# Fitting a minibinder to a helical cytoplasmic protein

An arginine closes the chain of this target, a cytoplasmic protein (possibly one domain of it), and places a positive charge beside a stretch of hydrophobic helical surface. A 93-residue minibinder meets this site mainly through its helices 2 and 4.

Target sequence: MEYSQEMKNRLKRLEGQVRGVIRMMEEEKHCKDVVTQLSAVRSAVDRAMGYIVAKNLESCIREANEEGRNAEEAIQEAVNMIVKSR

Starting binder: MSEEVKKVAEKLFKNPTMRKLLAYALELYEEYEEAFKNEGLSEDEILSFVLEDFEDLVIMFKVAALNFGGVSLSDEEAKEVVKSLVKKFKKEQ

Co-folded model of the target and the binder:
Amino acid sequence: MEYSQEMKNRLKRLEGQVRGVIRMMEEEKHCKDVVTQLSAVRSAVDRAMGYIVAKNLESCIREANEEGRNAEEAIQEAVNMIVKSR
Amino acid sequence: MSEEVKKVAEKLFKNPTMRKLLAYALELYEEYEEAFKNEGLSEDEILSFVLEDFEDLVIMFKVAALNFGGVSLSDEEAKEVVKSLVKKFKKEQ
């Protein structure tokens, strides 16, 4: 699969968020604040995974629709991946 | 919403796969509702924040509308469909 710059940029922002958590630990921030930021990182990972799955399916569906094929199974798989990623 | 968009929305609401995705969207809504509980936000405003953060929901409904209903939704139409269906799904719970 070819990954767009937007997909890669989402992961680059995630990388920055993780570095921010490490910096908070080095600054001896309260555990509550560190865990809150880690929760934000987890949420960002979930959104990135859902986006990648959905964008891949969007590309596949346009091809299937142009060829008159039903893509119900691919949609089912994508929904399952999105729902299970949590 | 146009009659065509309403018709496909109704079809998607009955689809078991799309109902799994609606249940997921409702969980996200409830998390955001709790996070924003002291800010006086409306249901629609909270749903708008969810859809800004979870673009996959919008994309998945656009894909499903095309595949199951033969309708190409704009981003705005898809957002309105998702909001409408999440609210309807929430009332059933």

All structures and outcomes here are computed predictions about the interface, not measurements. Each round makes substitutions in the binder and compares the variant with the best design so far.

## The hydrophobic face and its borders

Round 1. Is the alanine 64 to tryptophan variant worse at binding than the starting design? Ala64, on helix 4, only grazes target Ile75.

Result: Yes, it is predicted to be worse, and is dropped. Trp64 rests against Ile75, but binder Asn67 loses its hold on target Asn70 and Ala71. The bulky ring probably pushes this end of the helix away.

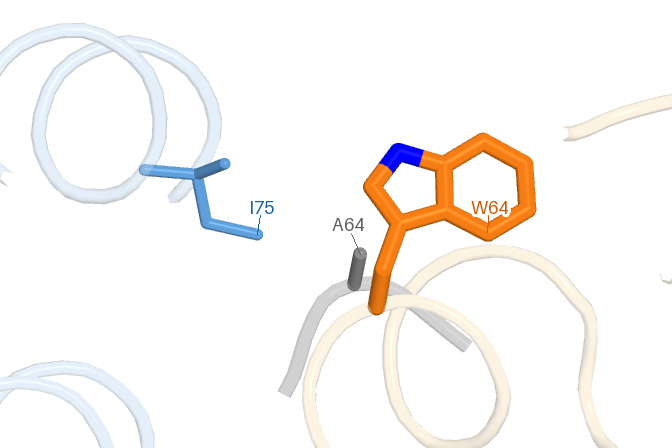
Alanine 64 to tryptophan near target Ile75, with the old side chain gray, the new one orange and target residues blue. Dashes in these pictures mark polar contacts in a single prediction; only those that persist from model to model count as bonds in the text.

Round 2. Would a variant with tyrosine 24 to glutamine, isoleucine 59 to methionine and methionine 60 to tryptophan outcompete the starting design? Tyr24 lies against target Ile82, Val83 and Arg86. Ile59 covers target Tyr51, Ala54, Lys55 and Glu58, while Met60 sits among Ala54, Leu57, Ala78 and Ile82.

Result: No, it would plausibly lose by a wide margin. No reliable complex emerges. Tryptophan may overfill the hydrophobic pocket, though the substitutions cannot be judged separately.

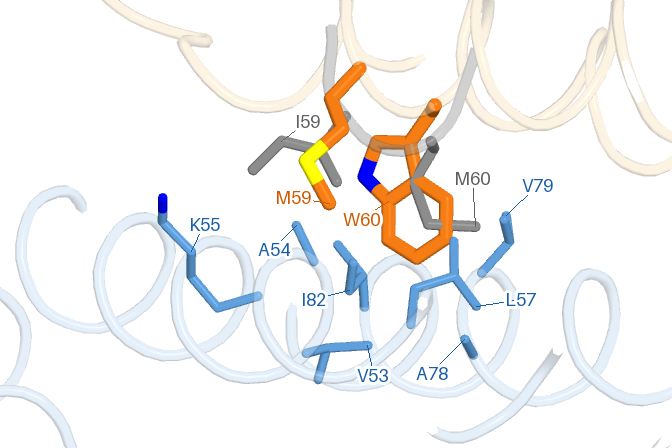
Methionine 60 to tryptophan and isoleucine 59 to methionine near target Ala54, Leu57 and Ile82.

Round 3. Consider glutamate 31 to aspartate with methionine 60 to asparagine. Do they raise, lower or preserve binding? Glu31 forms a salt bridge with target Arg86, and Met60 occupies the pocket.

Result: They sharply lower predicted binding, leaving the binder's placement uncertain. A short polar amide seems ill suited to a greasy pocket, although the shortened acid may contribute.

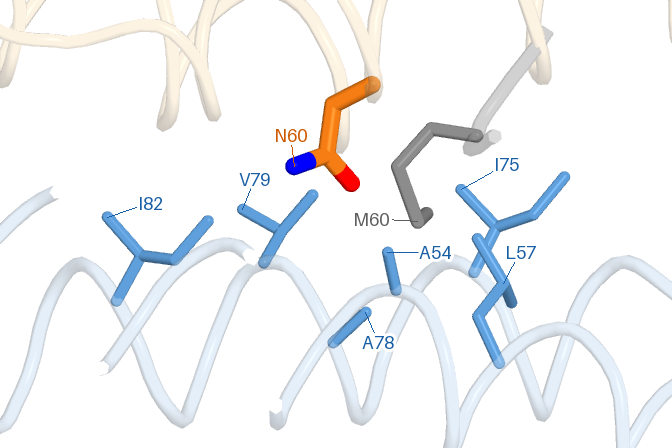
Methionine 60 to asparagine among target Ala54, Leu57, Ala78 and Ile82.

Round 4. Is the aspartate 56 to histidine variant worse at binding than the starting design? Asp56, on helix 4, lies over target Gly50.

Result: No, it is predicted to be better, and becomes the best design so far. His56 touches both Gly50 and Ile82, and binder Leu28 now meets target Arg86. Glycine has no side chain, so the ring probably fills spare room while removing a charge from the hydrophobic border.

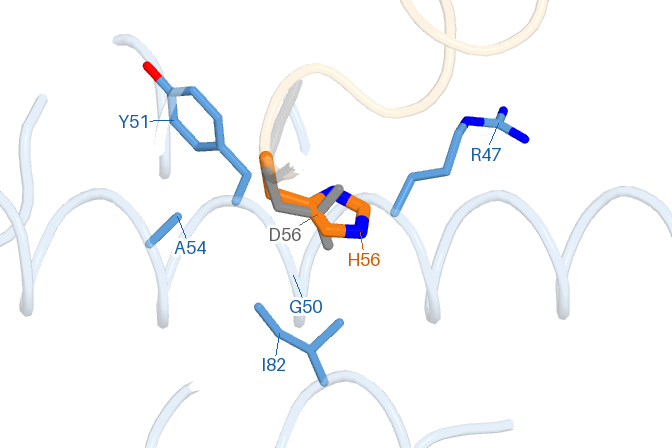
Aspartate 56 to histidine near target Gly50 and Ile82.

Round 5. Would glutamate 31 to asparagine with isoleucine 59 to leucine outcompete the best design so far? Glu31 pairs with target Arg86, and Ile59 spans the target from Tyr51 to Glu58.

Result: No, it would plausibly lose. Asn31 finds no lasting partner, Leu59 keeps only Ala54 and Lys55, and binder Leu28 leaves Arg86. Either the lost charge or the altered branching could be responsible.

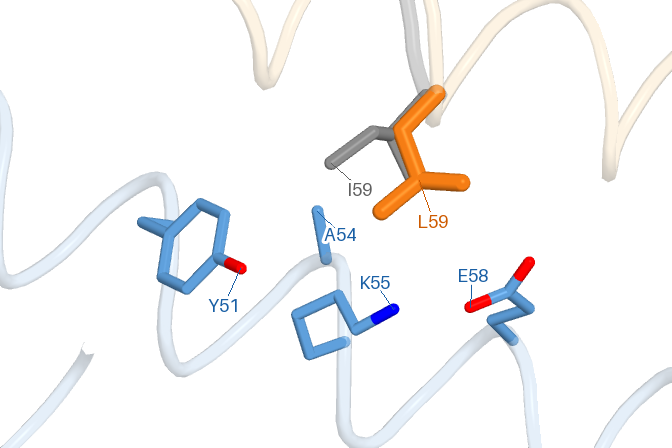
Isoleucine 59 to leucine beside target Tyr51, Ala54, Lys55 and Glu58.

Round 6. Consider tyrosine 24 to glutamate, glutamate 27 to aspartate and alanine 64 to methionine. Do they raise, lower or preserve binding? Tyr24 covers target Ile82, Val83 and Arg86, Glu27 now pairs with Arg86, and Ala64 skims Ile75.

Result: They greatly lower predicted binding, and no dependable arrangement is found. Crowding at position 64 would echo round 1, but no substitution is isolated.

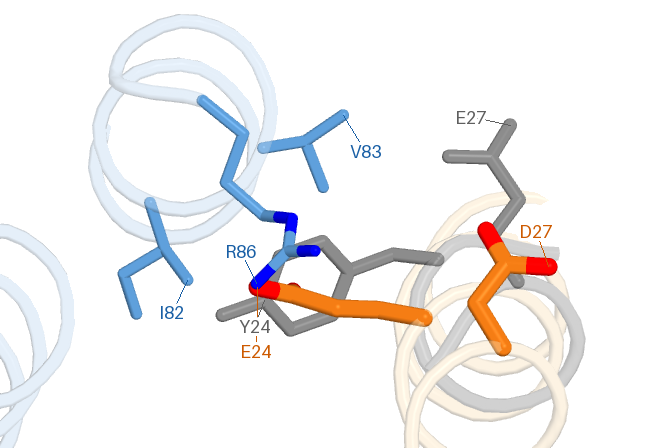
Tyrosine 24 to glutamate and glutamate 27 to aspartate near target Ile82, Val83 and Arg86.

Round 7. Is the isoleucine 59 to lysine variant worse at binding than the best design so far? Ile59 rests on target Tyr51, Ala54, Lys55 and Glu58.

Result: Yes, it is predicted to be far worse. Lys59 merely brushes Tyr51, Ala54 and Lys55, and binder Thr17, Leu28 and Val63 also shed contacts. A flexible, charged chain next to target Lys55 probably cannot replace compact hydrophobic packing.

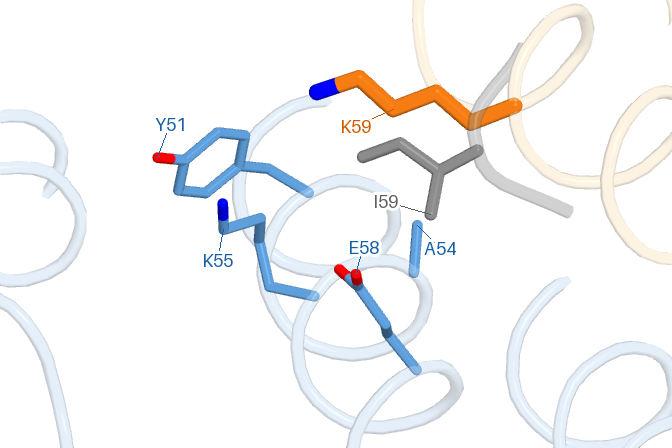
Isoleucine 59 to lysine beside target Tyr51, Ala54, Lys55 and Glu58.

## The terminal arginine and the flanks of helix 4

Round 8. Would the leucine 28 to glutamate variant outcompete the best design so far? Leu28, on helix 2, leans on target Arg86.

Result: Plausibly not; they look evenly matched, so Leu28 stays. Glu28 keeps the contact and adds a salt bridge. With binder Glu27 and Glu31 already serving Arg86, another acid may have little to offer.

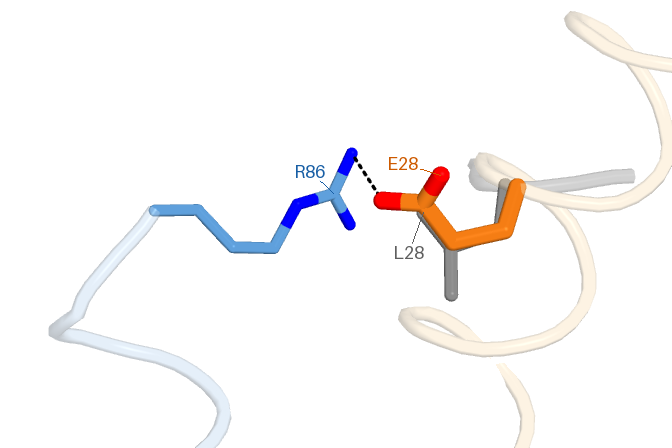
Leucine 28 to glutamate beside target Arg86.

Round 9. Consider phenylalanine 54 to tyrosine with asparagine 67 to tyrosine. Do they raise, lower or preserve binding? Phe54, in a loop, lies on target Arg47. Asn67 hydrogen-bonds to target Asn70 and the Ala71 backbone, and touches Ile75.

Result: They raise predicted binding, and both are carried forward. Tyr54 stays on Arg47. Tyr67 keeps the hydrogen bonds and extends to Ile61 and Glu72, although binder Val63 leaves Ile75. Broader coverage may help, but either tyrosine could supply the gain.

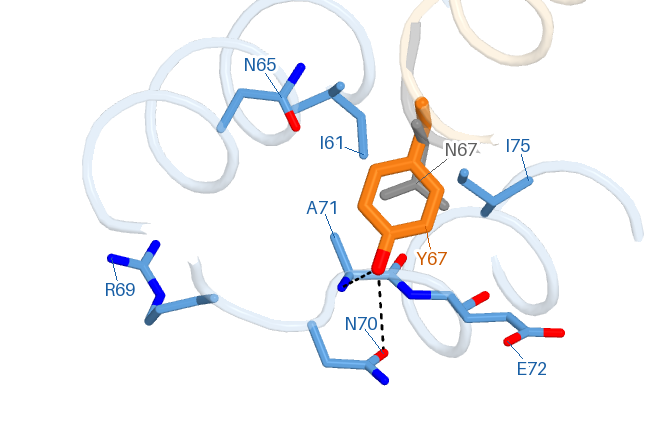
Asparagine 67 to tyrosine among target Ile61, Asn70, Ala71, Glu72 and Ile75.

Round 10. Is a variant with glutamate 27 to serine and valine 63 to alanine worse at binding than the best design so far? Glu27 pairs with target Arg86, and Val63 touches Leu57, Glu58 and Ile61.

Result: No, it is predicted to be equivalent, and is not kept. Ser27 scarcely reaches Arg86, and Ala63 retains only Leu57. Binder Met60 gains target Val79 and binder Leu66 gains Ile61, perhaps offsetting losses that include Tyr67's hydrogen bond to Asn70.

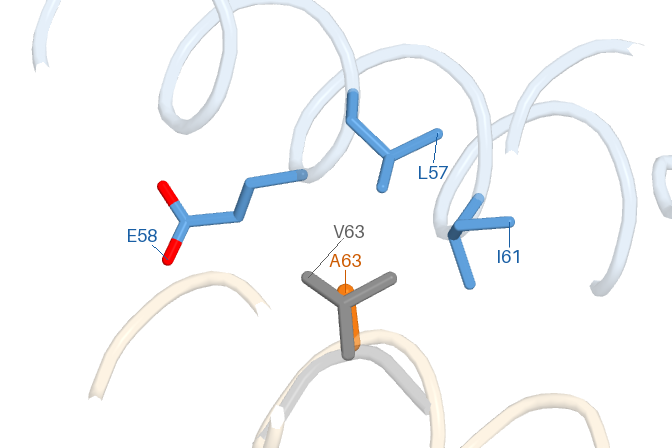
Valine 63 to alanine near target Leu57, Glu58 and Ile61.

Round 11. Would tyrosine 54 to histidine, histidine 56 to glutamate and phenylalanine 68 to tyrosine together outcompete the best design so far? Tyr54 lies on target Arg47, His56 on Gly50 and Ile82, and Phe68 on Glu72 and Ile75.

Result: No, the variant would plausibly lose. Each position keeps its partners, and Tyr68 adds a hydrogen bond to Glu72. However, binder Lys20 loses a hydrogen bond to target Asn80, and binder Glu27 and Leu28 release Arg86. Returning an acid to position 56 is one possible cause.

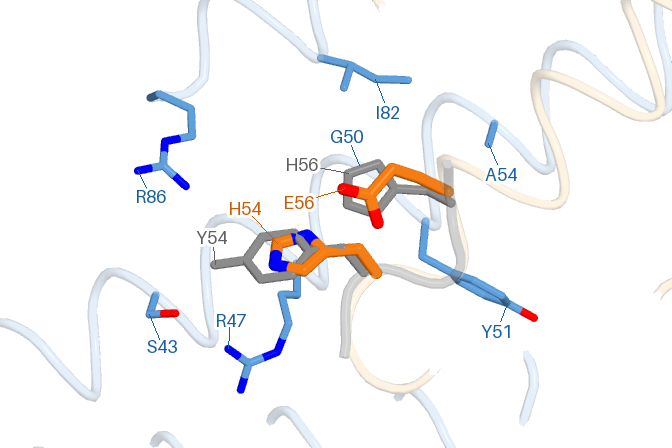
Histidine 56 to glutamate and tyrosine 54 to histidine near target Arg47, Gly50 and Ile82.

Round 12. Consider leucine 28 to isoleucine, glutamate 55 to aspartate and valine 63 to alanine. Do they raise, lower or preserve binding? Leu28 touches target Arg86, and Val63 touches Leu57, Glu58 and Ile61. Glu55 pairs with target Arg10 and contacts Tyr51, but sits near the like-charged Glu6.

Result: They raise predicted binding, and all three are carried forward. Ile28 only grazes Arg86, while Asp55 keeps Arg10 without the close approach to Glu6. Ala63 touches Leu57 and Ile61, and binder Met60 and Leu66 again reach Val79 and Ile61, respectively. Less repulsion and closer seating are both possible explanations.

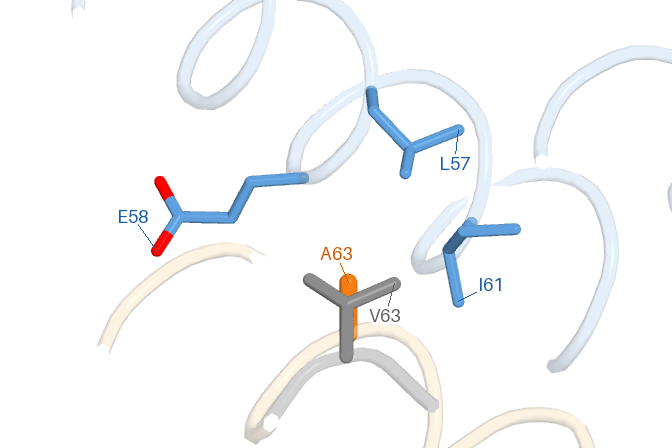
Valine 63 to alanine beside target Leu57, Glu58 and Ile61.

## Along binder helix 2

Round 13. Is the glutamate 27 to tyrosine variant worse at binding than the best design so far? Glu27 forms a salt bridge with target Arg86.

Result: No, it is predicted to be equivalent, so Glu27 stays. Tyr27 lies against Arg86, and binder Glu31 loses its salt bridge too. Aromatic contact with the arginine may compensate for the missing charge pairs.

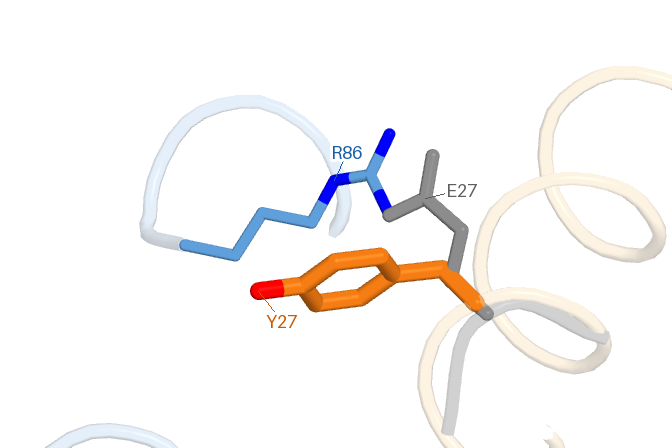
Glutamate 27 to tyrosine beside target Arg86.

Round 14. Would the tyrosine 24 to glutamate variant outcompete the best design so far? Tyr24 covers target Ile82, Val83 and Arg86.

Result: Plausibly not; they look evenly matched, and Tyr24 remains. Glu24 touches only Val83, and binder Glu27 lets go of Arg86. This edge seems tolerant, which suggests that Glu24 alone does not explain round 6, although the surrounding design has changed.

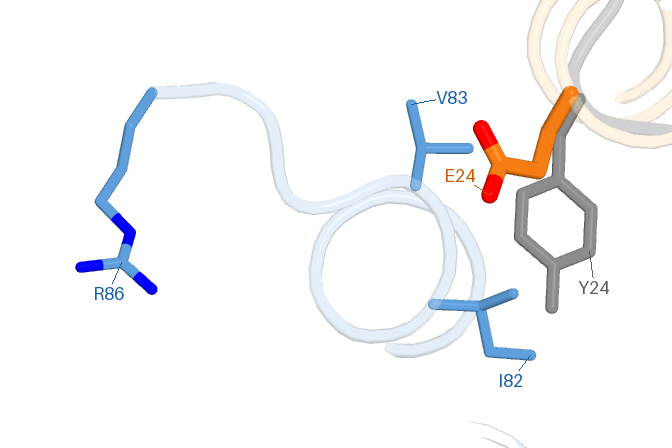
Tyrosine 24 to glutamate near target Ile82, Val83 and Arg86.

Round 15. Consider threonine 17 to histidine. Does it raise, lower or preserve binding? Thr17 sits against target Ile75, Gln76 and Val79.

Result: It preserves predicted binding, and is not adopted. His17 touches Gln76 and hydrogen-bonds to Glu72, apparently an even trade of hydrophobic for polar contact.

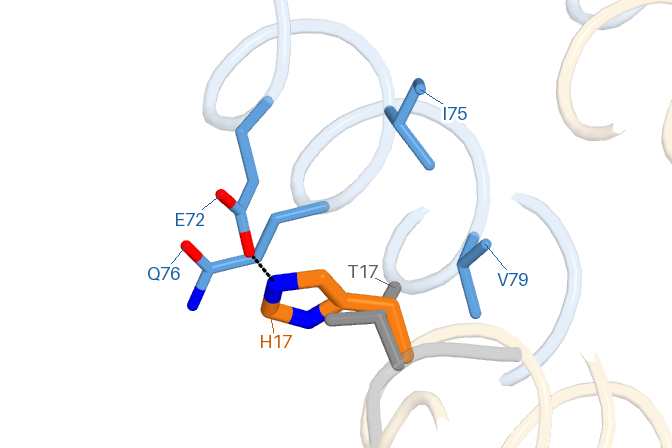
Threonine 17 to histidine near target Glu72, Ile75, Gln76 and Val79.

## Helix 4 and the loop before it

Round 16. Is a variant with tyrosine 67 to asparagine and phenylalanine 68 to tyrosine worse at binding than the best design so far? Tyr67 lies between target Ile61 and Ile75, hydrogen-bonding to Asn70 and Ala71. Phe68 touches target Glu72 and Ile75.

Result: No, it is predicted to be equivalent, and is set aside. Asn67 keeps the hydrogen bonds and both isoleucines, while Tyr68 keeps the same partners. A ring at position 67 therefore seems optional here.

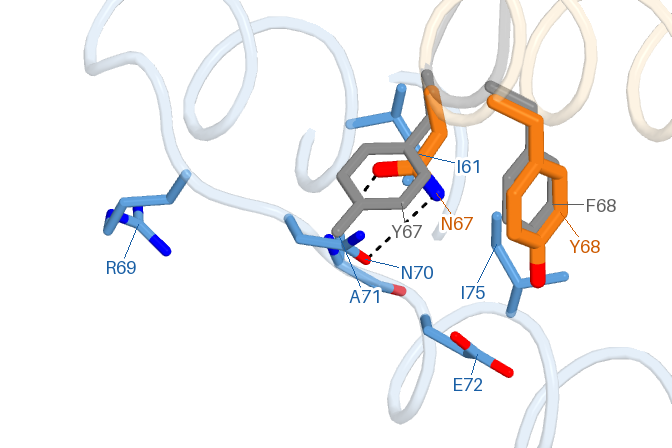
Tyrosine 67 to asparagine and phenylalanine 68 to tyrosine near target Asn70, Ala71, Glu72 and Ile75.

Round 17. Would glutamate 27 to tyrosine with tyrosine 54 to lysine outcompete the best design so far? Glu27 pairs with target Arg86, and Tyr54 lies on Arg47.

Result: No, it would plausibly lose heavily. Tyr27 again rests on Arg86, but Lys54 makes no stable contact, and a new salt bridge from binder Asp53 to Arg47 does not compensate. Since Tyr27 alone is neutral, lysine is the likely cause, replacing a ring with a charge that Arg47 repels.

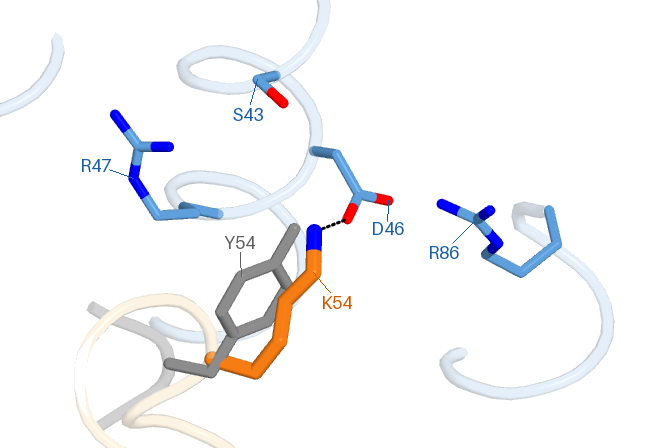
Tyrosine 54 to lysine near target Ser43, Asp46 and Arg47.

Round 18. Consider aspartate 55 to glutamate, histidine 56 to methionine and methionine 60 to arginine. Do they raise, lower or preserve binding? Asp55 pairs with target Arg10, His56 covers Gly50 and Ile82, and Met60 fills the pocket, now including Val79.

Result: They lower predicted binding drastically, with no trustworthy complex. Burying arginine among hydrophobic side chains is the leading suspect, though it is not tested alone.

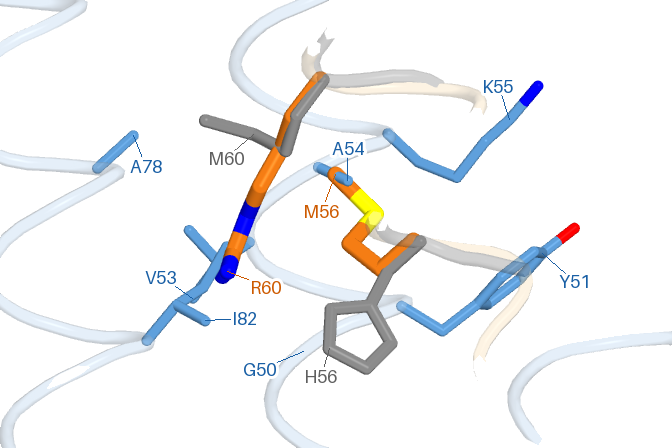
Methionine 60 to arginine and histidine 56 to methionine, laid onto the earlier design's pose near target Gly50, Ala54, Ala78 and Ile82.

Round 19. Is a variant with aspartate 55 to tyrosine and alanine 63 to isoleucine worse at binding than the best design so far? Asp55 pairs with target Arg10, and Ala63 touches Leu57 and Ile61.

Result: Yes, it is predicted to be worse. Tyr55 has no consistent partner. Ile63 contacts Leu57, Glu58 and Ile75, but binder Thr17, Ile59 and Met60 lose packing. The missing salt bridge, or extra bulk propping the helices apart, could be responsible.

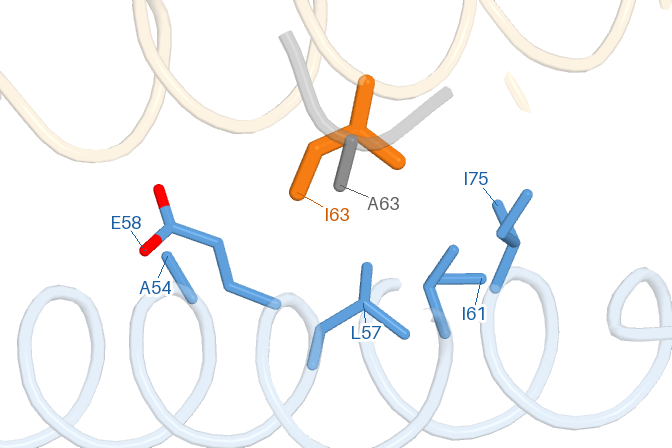
Alanine 63 to isoleucine among target Leu57, Glu58, Ile61 and Ile75.

## What this target wants

The best design overall comes from round 12 and carries Ile28, Tyr54, Asp55, His56, Ala63 and Tyr67. Its interface is confidently modelled, and it is predicted to bind far better than the starting design.

Final binder: MSEEVKKVAEKLFKNPTMRKLLAYALEIYEEYEEAFKNEGLSEDEILSFVLEDYDHLVIMFKAAALYFGGVSLSDEEAKEVVKSLVKKFKKEQ

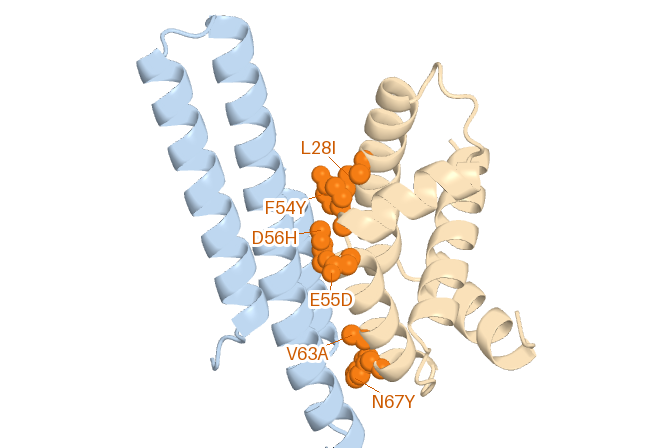
The whole final complex, with the target pale blue, the binder pale orange and side chains that differ from the start as orange spheres.

The predictions favor a snug hydrophobic center on binder helix 4: isoleucine at 59 across target Tyr51 and Ala54, and methionine at 60 in the pocket lined by Leu57, Ala78 and Ile82. Every variant replacing either fares worse, although position 60 never changes alone. Histidine at 56, over target Gly50, is the only gain traced to a single substitution.

Around that center, they favor an aromatic ring at binder position 54 against target Arg47, a short acid at 55 for Arg10, small side chains at 63 and 64, and a residue at 67 that hydrogen-bonds to the target's Asn70–Ala71 loop. Helix 2 is more forgiving: positions 17, 24, 27 and 28 accept quite different chemistry, and an extra salt bridge to Arg86 brings no predicted benefit.

The predictions argue against lysine at 54 or 59, polar or oversized residues at 60, an acid at 56, and bulk at 63 or 64 that gains a local contact while costing its neighbors theirs.